# Side chains at the interface of a nanobody and ribosomal protein bL27

Target, large ribosomal subunit protein bL27 from unclassified Candidatus Dependentiae (possibly a single domain): MATSKSGGSTSNGRDSIGKRLGCKRFDNQFVNCGEILVRQRGTKVNPGNNVKRGKDDTLFAIKPGFVKYYSGFKGRKFVKILEKLEA

Starting nanobody, numbered sequentially rather than by an antibody scheme: QVQLVESGGGLVQSGDSLRLSCTASGRPISLFSVGWYRQAPGKRRELVADIDSDGDTNYADSVKGRFTISRDNTKDTVYLQMNSLKPEDTAVYYCNAMDIETFDSYWGKGTQVTVSS

Computed backbone of the complex, before any changes:
Amino acid sequence: MATSKSGGSTSNGRDSIGKRLGCKRFDNQFVNCGEILVRQRGTKVNPGNNVKRGKDDTLFAIKPGFVKYYSGFKGRKFVKILEKLEA
Amino acid sequence: QVQLVESGGGLVQSGDSLRLSCTASGRPISLFSVGWYRQAPGKRRELVADIDSDGDTNYADSVKGRFTISRDNTKDTVYLQMNSLKPEDTAVYYCNAMDIETFDSYWGKGTQVTVSS
């Protein structure tokens, strides 16, 4: 044992998944079909209108439009795509 | 749980530069994707620039080439460097931080930027 080439064998400090997670497109931003809106672990944000959820819980737009984050019943978080920007 | 404080706003002349800062306390800024928004009176709040936890950036077309967003996680701060300012950039600027795991959203109080001719 002994060769503790520090960093080499315990590179889990990279924590790449955590660094890649989060909001990728912000509220009121225009996006095209297929753009990724949210990368998440589990369904912290739910898909609303014109948004689909992929196998890894990534949310992406299925229509072009403007991103809108909102709260649904009981405080659940959602994201949808609107055809026109709301006032 | 996290508090955001914007600073660096003020009154400047057309063509000048300003640097806005959004400093987080309570939790490290590295845990957030951060966006800068601005709102002029009578206008919709618009996204100006954003930076995710990996440092990837996006800009509104109206500011590309003039504004630069950056983050310094050691100082828990996200910056917006605004060069070649125009009167149309006059607005209250807000930072928004979204937790990368919970997606809870936090807003700063805003800082006024006024660009005179």
């Amino acid at each position: 044992m002994a060769t503790s080439k520090s960093g080499g064998s315990t590179s889990n400090g990279r924590d790449s998944i955590g660094k890649r997670l989060g909001c990728k497109r912000f509220d009121n931003q225009f996006v095209n079909c297929g753009e990724i809106l949210v990368r998440q672990r589990g369904t912290k944000v739910n898909p609303g209108n014109n948004v689909k959820r992929g196998k890894d819980d990534t949310l992406f737009a299925i229509k072009p439009g403007f991103v809108k984050y909102y709260s649904g019943f009981k405080g659940r978080k959602f994201v949808k795509i609107l055809e026109k920007l709301e006032a | 749980q996290v508090q955001l404080v914007e600073s660096g706003g003020g009154l400047v002349q057309s063509g000048d530069s300003l640097r806005l800062s959004c400093t987080a306390s309570g939790r490290p800024i590295s845990l957030f994707s951060v966006g800068w928004y601005r709102q002029a009176p009578g206008k919709r709040r618009e996204l100006v620039a954003d930076i995710d936890s990996d440092g990837d950036t996006n800009y509104a077309d109206s500011v590309k080439g003039r504004f630069t967003i950056s983050r310094d996680n050691t100082k828990d701060t996200v910056y917006l460097q605004m060069n070649s300012l125009k009167p149309e950039d006059t607005a209250v600027y807000y930072c928004n931080a979204m937790d990368i795991e919970t997606f809870d959203s936090y807003w700063g109080k805003g800082t006024q930027v006024t660009v005179s001719s």

The site centered on target residues K19 to Q29, which run from a loop into a strand and include basic K24 and aromatic F26. Nearby, the target's V38, Q40, K44 and V45 offered further surface, as did Y69 and K77. The nanobody engaged it with all three CDR loops and part of its framework.

All structures and outcomes here are computed predictions, untested by experiment. Each round was built on, and compared with, the current lead, initially the starting nanobody.

## Round 1: S33D

The nanobody's S33, in CDR1, hydrogen-bonded to the backbone of target C23 and lay against target F26. The swap to aspartate was predicted to weaken binding sharply, and no reliable complex emerged. In this sequence context, a charge beside the backbone and ring may have been hard to accommodate.

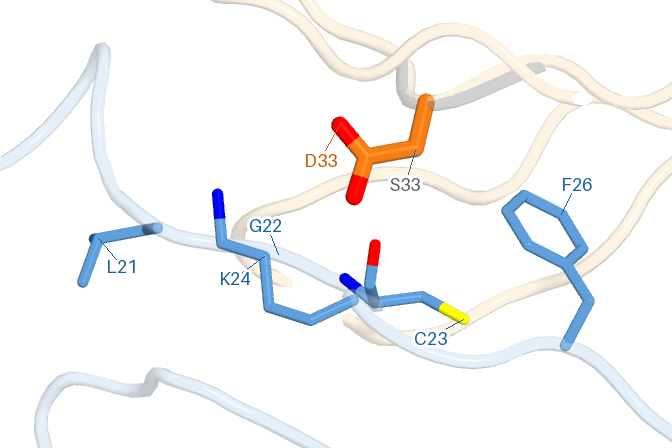
S33D overlaid on the earlier pose near target C23 and F26, with the old side chain gray, the new one orange and target residues blue. Only one of the repeated predictions is pictured each time, with dashes for its possible hydrogen bonds; only those that persist from model to model count as bonds in the text.

## Round 2: F103L

In CDR3, F103 nestled among the target's G22, C23, V38, Q40, K44 and V45. Leucine was predicted to weaken binding greatly, leaving the docking uncertain. Although hydrophobic, it probably could not cover the surface reached by a broad, flat ring.

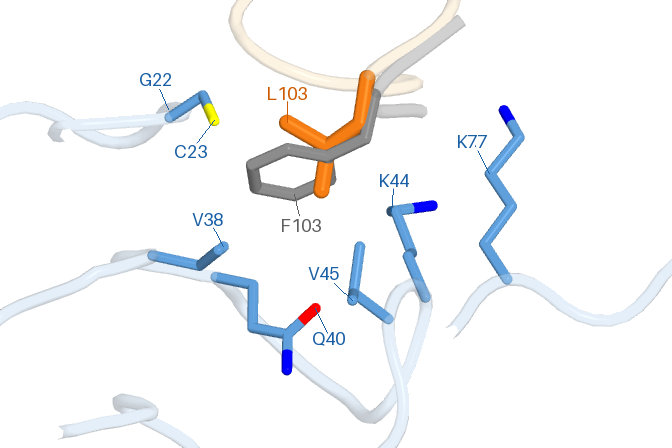
F103L among target G22, V38, K44 and V45.

## Round 3: S33F

This swap put phenylalanine where serine met target C23 and F26. Predicted binding weakened severely, with no dependable pose. The ring could not supply serine's side-chain hydrogen bond and was probably too bulky.

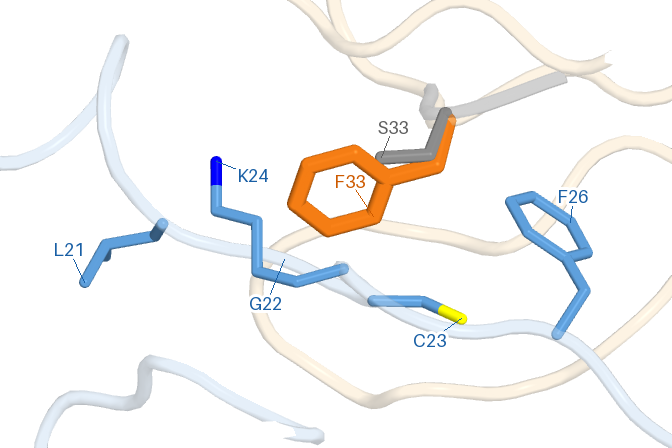
F33 overlaid on the earlier pose after S33F, beside target C23 and F26.

## Round 4: N58D+F103M

N58, in CDR2, only grazed the target's K24, R25 and Q29, whereas F103 packed extensively around target V38 and V45. The pair was predicted to weaken binding heavily, and the complex was ill defined. Flexible methionine may have replaced the ring poorly, but the new charge at 58 could also have contributed.

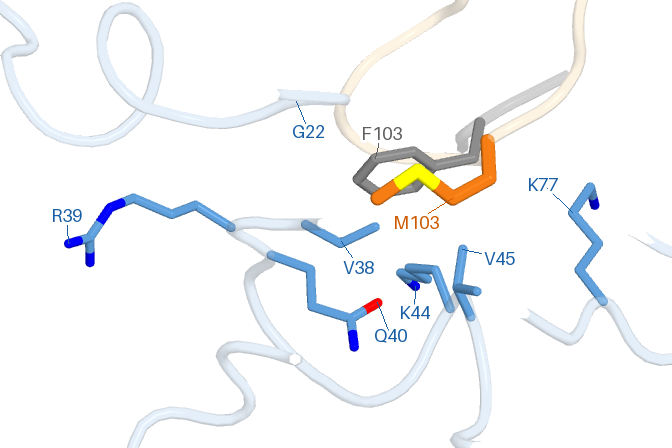
F103M overlaid on the earlier pose near target V38, Q40 and V45.

## Round 5: S53P

CDR2's S53 brushed target G18, K19 and L21. With proline there, binding was predicted to weaken drastically, and no trustworthy pose remained. Such light contacts hardly explain the loss; proline may have distorted the loop.

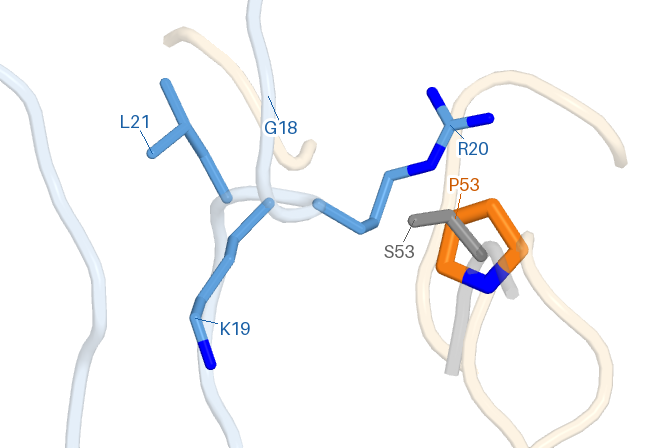
S53P beside target G18, K19 and L21.

## Round 6: I100L

I100, in CDR3, rested on the target's G18, L21 and G22. Its isomer leucine was predicted to weaken binding substantially and gave no settled placement. Glycines let a partner approach the backbone closely, so isoleucine's exact shape may have mattered.

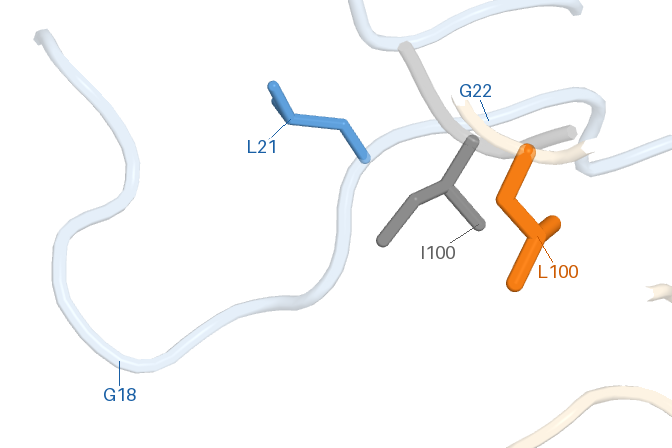
I100L against target G18, L21 and G22.

## Round 7: S53L+F103I

These swaps replaced the serine skimming target G18, K19 and L21 and the ring seated near target V38. Together they were predicted to weaken binding a great deal, with no credible docking. Loss of the ring was a plausible cause, as in round 2, though leucine's effect at 53 could not be separated.

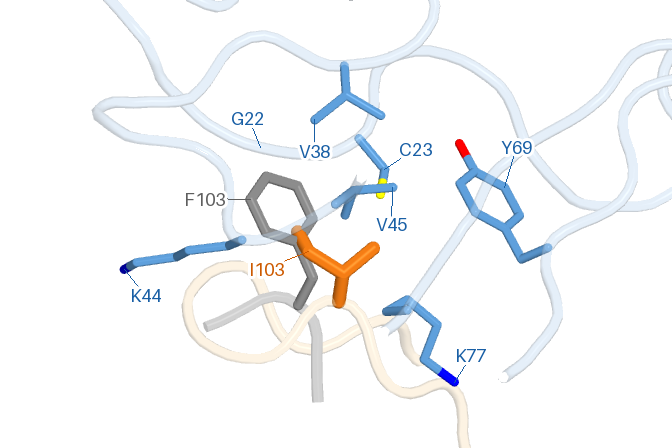
F103I among target C23, V38, K44 and V45.

## Round 8: M98A+S105K

Within CDR3, M98 touched target C23 and Y69, while S105 had no lasting target contact. The combination was predicted to strengthen binding and became the current lead.

A98 kept the contact with C23, and K105 took over packing against Y69. The nanobody's D54 also shifted from target K19 to R20. Lysine's long hydrocarbon stem can lie along an aromatic ring, and alanine may have made room for it, but neither swap could be credited alone.

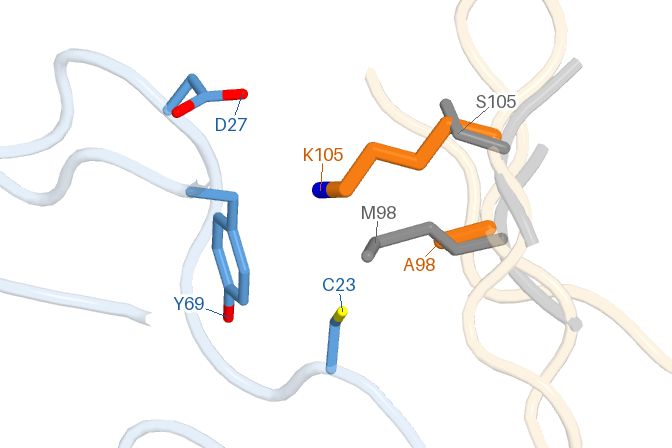
M98A+S105K near target C23 and Y69.

## Round 9: D52E

D52, in CDR2, formed a salt bridge with target K24. Lengthening it to glutamate was predicted to weaken binding steeply, and the pose became unreliable. Since the charge was unchanged, the position of the carboxylate probably mattered.

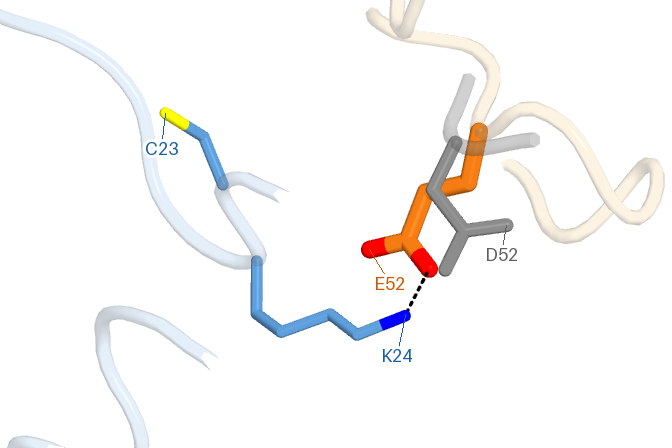
D52E beside target C23 and K24.

## Round 10: I100T+K105Q

In the current lead, I100 lay on target L21 and G22, and K105 on target Y69. The prediction was that this pair would weaken binding greatly, and no clear arrangement was found. Threonine offered less hydrophobic surface and glutamine a shorter, uncharged chain; either could have been responsible.

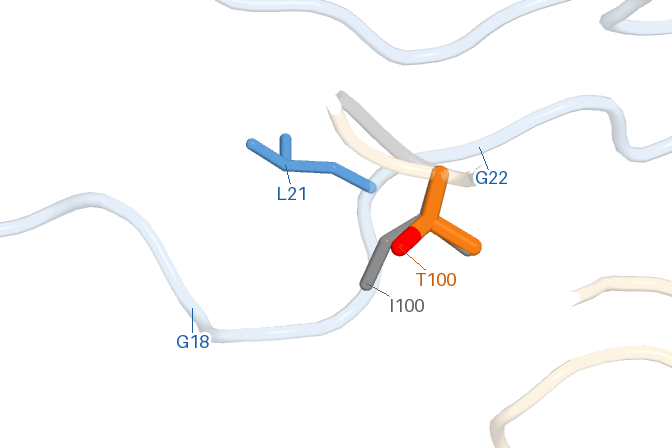
I100T near target G18, L21 and G22.

## Round 11: S33R+D104N

S33 bonded to the backbone of target C23, and D104, in CDR3, formed a salt bridge with target K77. Binding was predicted to weaken severely, with the docking unresolved. Arginine may have crowded the interface, while neutral asparagine could not keep the ion pair.

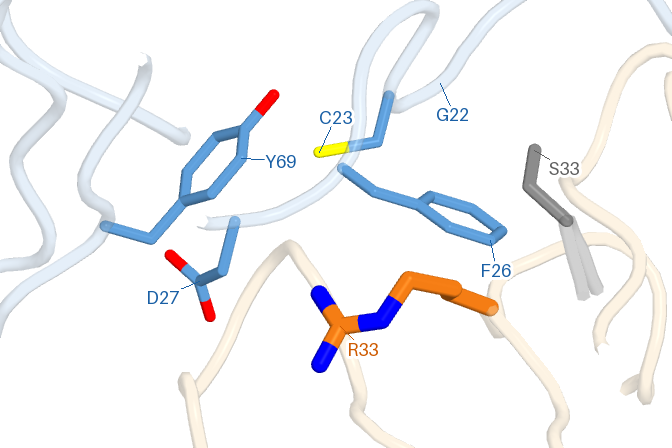
S33R near target C23, F26 and D27.

## Round 12: S33Y+S53D

Both serines hydrogen-bonded to target backbone in the current lead, S33 at C23 and S53 at L21. Replacing them was predicted to weaken binding sharply and yielded no convincing complex. Tyrosine's bulk was a likely problem, recalling round 3, but aspartate's share was unknown.

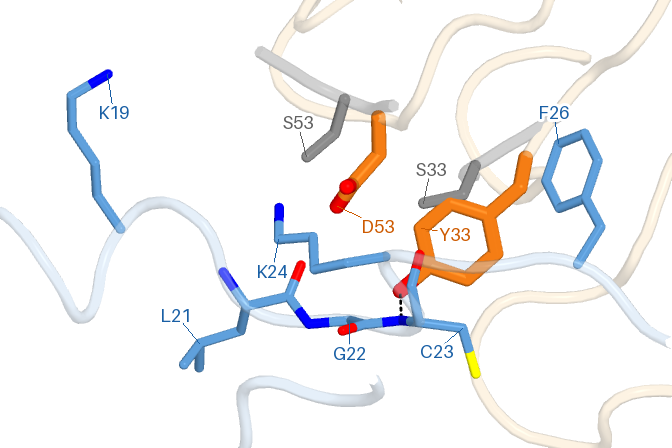
S33Y+S53D near target L21, C23 and F26.

## Round 13: S33N

Asparagine replaced the serine that met target C23 and F26. This too was predicted to weaken binding considerably, leaving no firm pose. Being able to donate a hydrogen bond was apparently insufficient, perhaps because the amide fitted this context poorly.

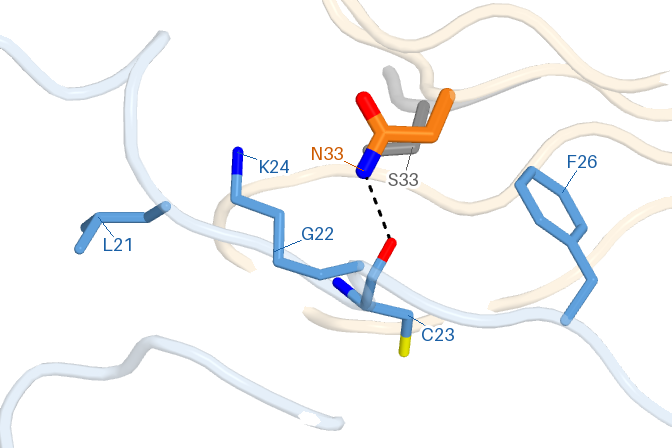
S33N beside target C23, K24 and F26.

## Round 14: D50H

D50, in CDR2, lay against target F26. Histidine was predicted to strengthen binding, and this variant became the current lead.

H50 still packed on F26 and added a hydrogen bond to target Q29. The nanobody's N58 also bonded to Q29, while its S53 lost the bond to target L21. A ring with polar nitrogens probably suited the neighboring phenylalanine and glutamine better than a carboxylate did.

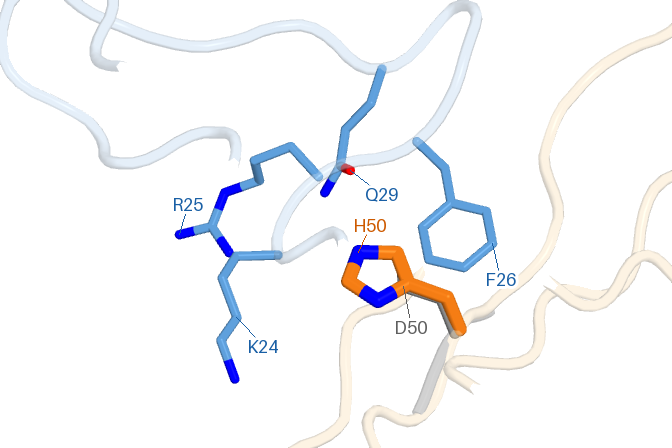
D50H next to target F26 and Q29.

## Round 15: S33D+D56G

S33 still met target C23 and F26, whereas D56, in CDR2, had no persistent target contact. The pair was predicted to leave binding about the same, and the current lead was kept.

D33 retained both of serine's contacts, although the nanobody lost a salt bridge from D54 to target K24 and the packing of I100 on target L21. The contrast with round 1 suggested that context mattered: removing the acids at 50 and 56 may have made another one tolerable, though the CDR3 swaps were also present.

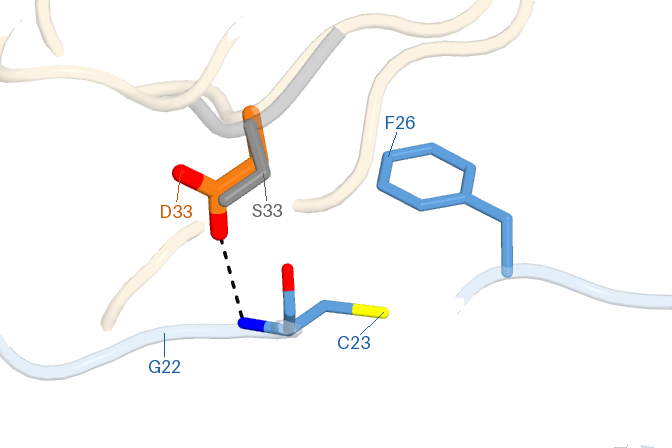
S33D near target G22, C23 and F26.

## Round 16: D52A

Alanine replaced the aspartate paired with target K24. A large weakening of binding was predicted. A52 scarcely reached K24, and the nanobody's N58 lost its bond to target Q29. Taken with round 9, this suggested that the position needed both a negative charge and aspartate's length.

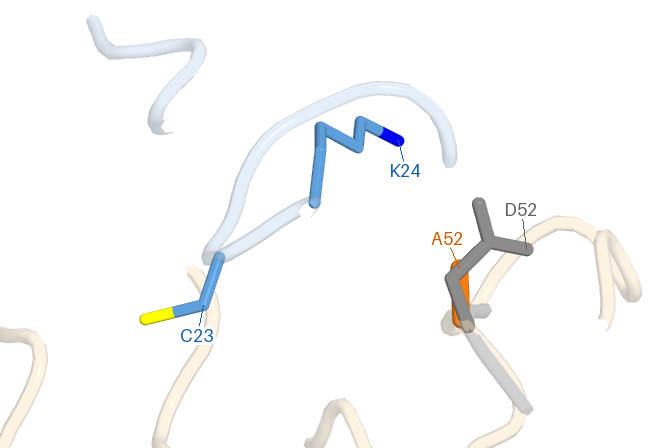
D52A facing target C23 and K24.

## Round 17: N58T

N58 hydrogen-bonded to target Q29 in the current lead. Threonine was predicted to weaken binding greatly. Yet T58 also bonded to Q29, so the contacts did not explain the result.

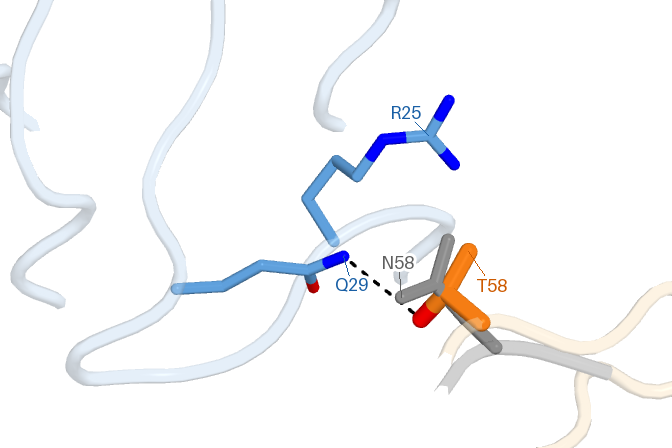
N58T near target R25 and Q29.

## Round 18: K105S

This swap returned the lysine lying on target Y69 to the original serine. The reversal was predicted to weaken binding drastically, and the pose was no longer dependable. With alanine at 98, presumably neither position could reach Y69. This supported a role for K105, without showing whether M98A helped in itself.

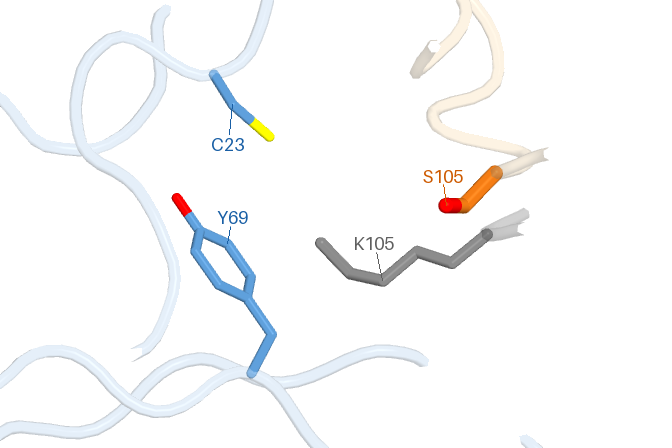
K105S near target C23 and Y69.

## Round 19: V34M

V34, in CDR1, made only glancing contact with target F26. For methionine, the prediction was much weaker binding. M34 had no stable target contact, and the nanobody's H50 lost its bond to target Q29. The longer side chain may have disturbed packing within the nanobody and shifted its binding face.

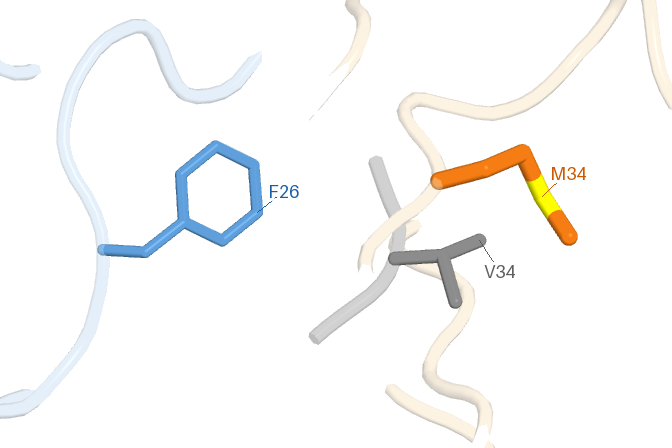
V34M near target F26.

## The final design

The best design overall came from round 14 and carried D50H+M98A+S105K: QVQLVESGGGLVQSGDSLRLSCTASGRPISLFSVGWYRQAPGKRRELVAHIDSDGDTNYADSVKGRFTISRDNTKDTVYLQMNSLKPEDTAVYYCNAADIETFDKYWGKGTQVTVSS

It was predicted to bind far more strongly than the starting nanobody, although confidence in its modelled interface was only moderate.

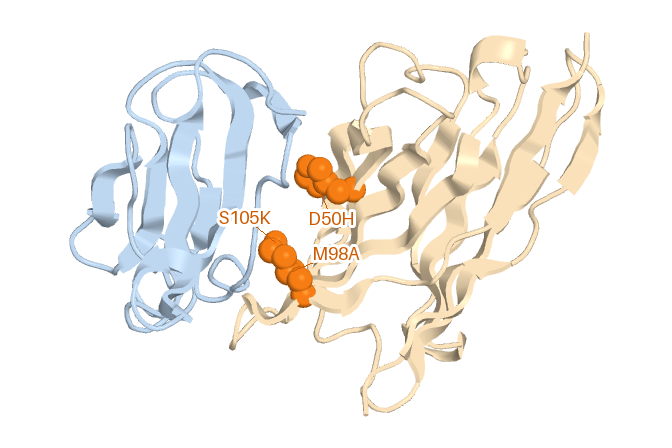
The final complex, with the target pale blue, the nanobody pale orange and side chains changed from the start as orange spheres.

## What the target wants from a binder

The predictions favor a close fit along the target's G22 to Q29 stretch. In CDR3, that means phenylalanine at 103 against target V38 and V45, and isoleucine at 100 on target L21 and G22. They also favor lysine at 105 on target Y69, alongside alanine at 98. D104 pairs with target K77, though it was never changed alone.

In CDR1 and CDR2, they favor serine at 33 against the backbone of target C23, histidine at 50 between target F26 and Q29, aspartate at 52 for target K24, and asparagine at 58 for target Q29. The nanobody's framework residues Y37, R44, R45 and L47 also contact the target but were not varied.

The predictions argue against bulky residues at 33, methionine at 34, proline at 53 and aliphatic replacements for F103. Even conservative swaps such as I100L and D52E were predicted to weaken binding greatly, suggesting that this site is as sensitive to a side chain's shape and reach as to its chemical class.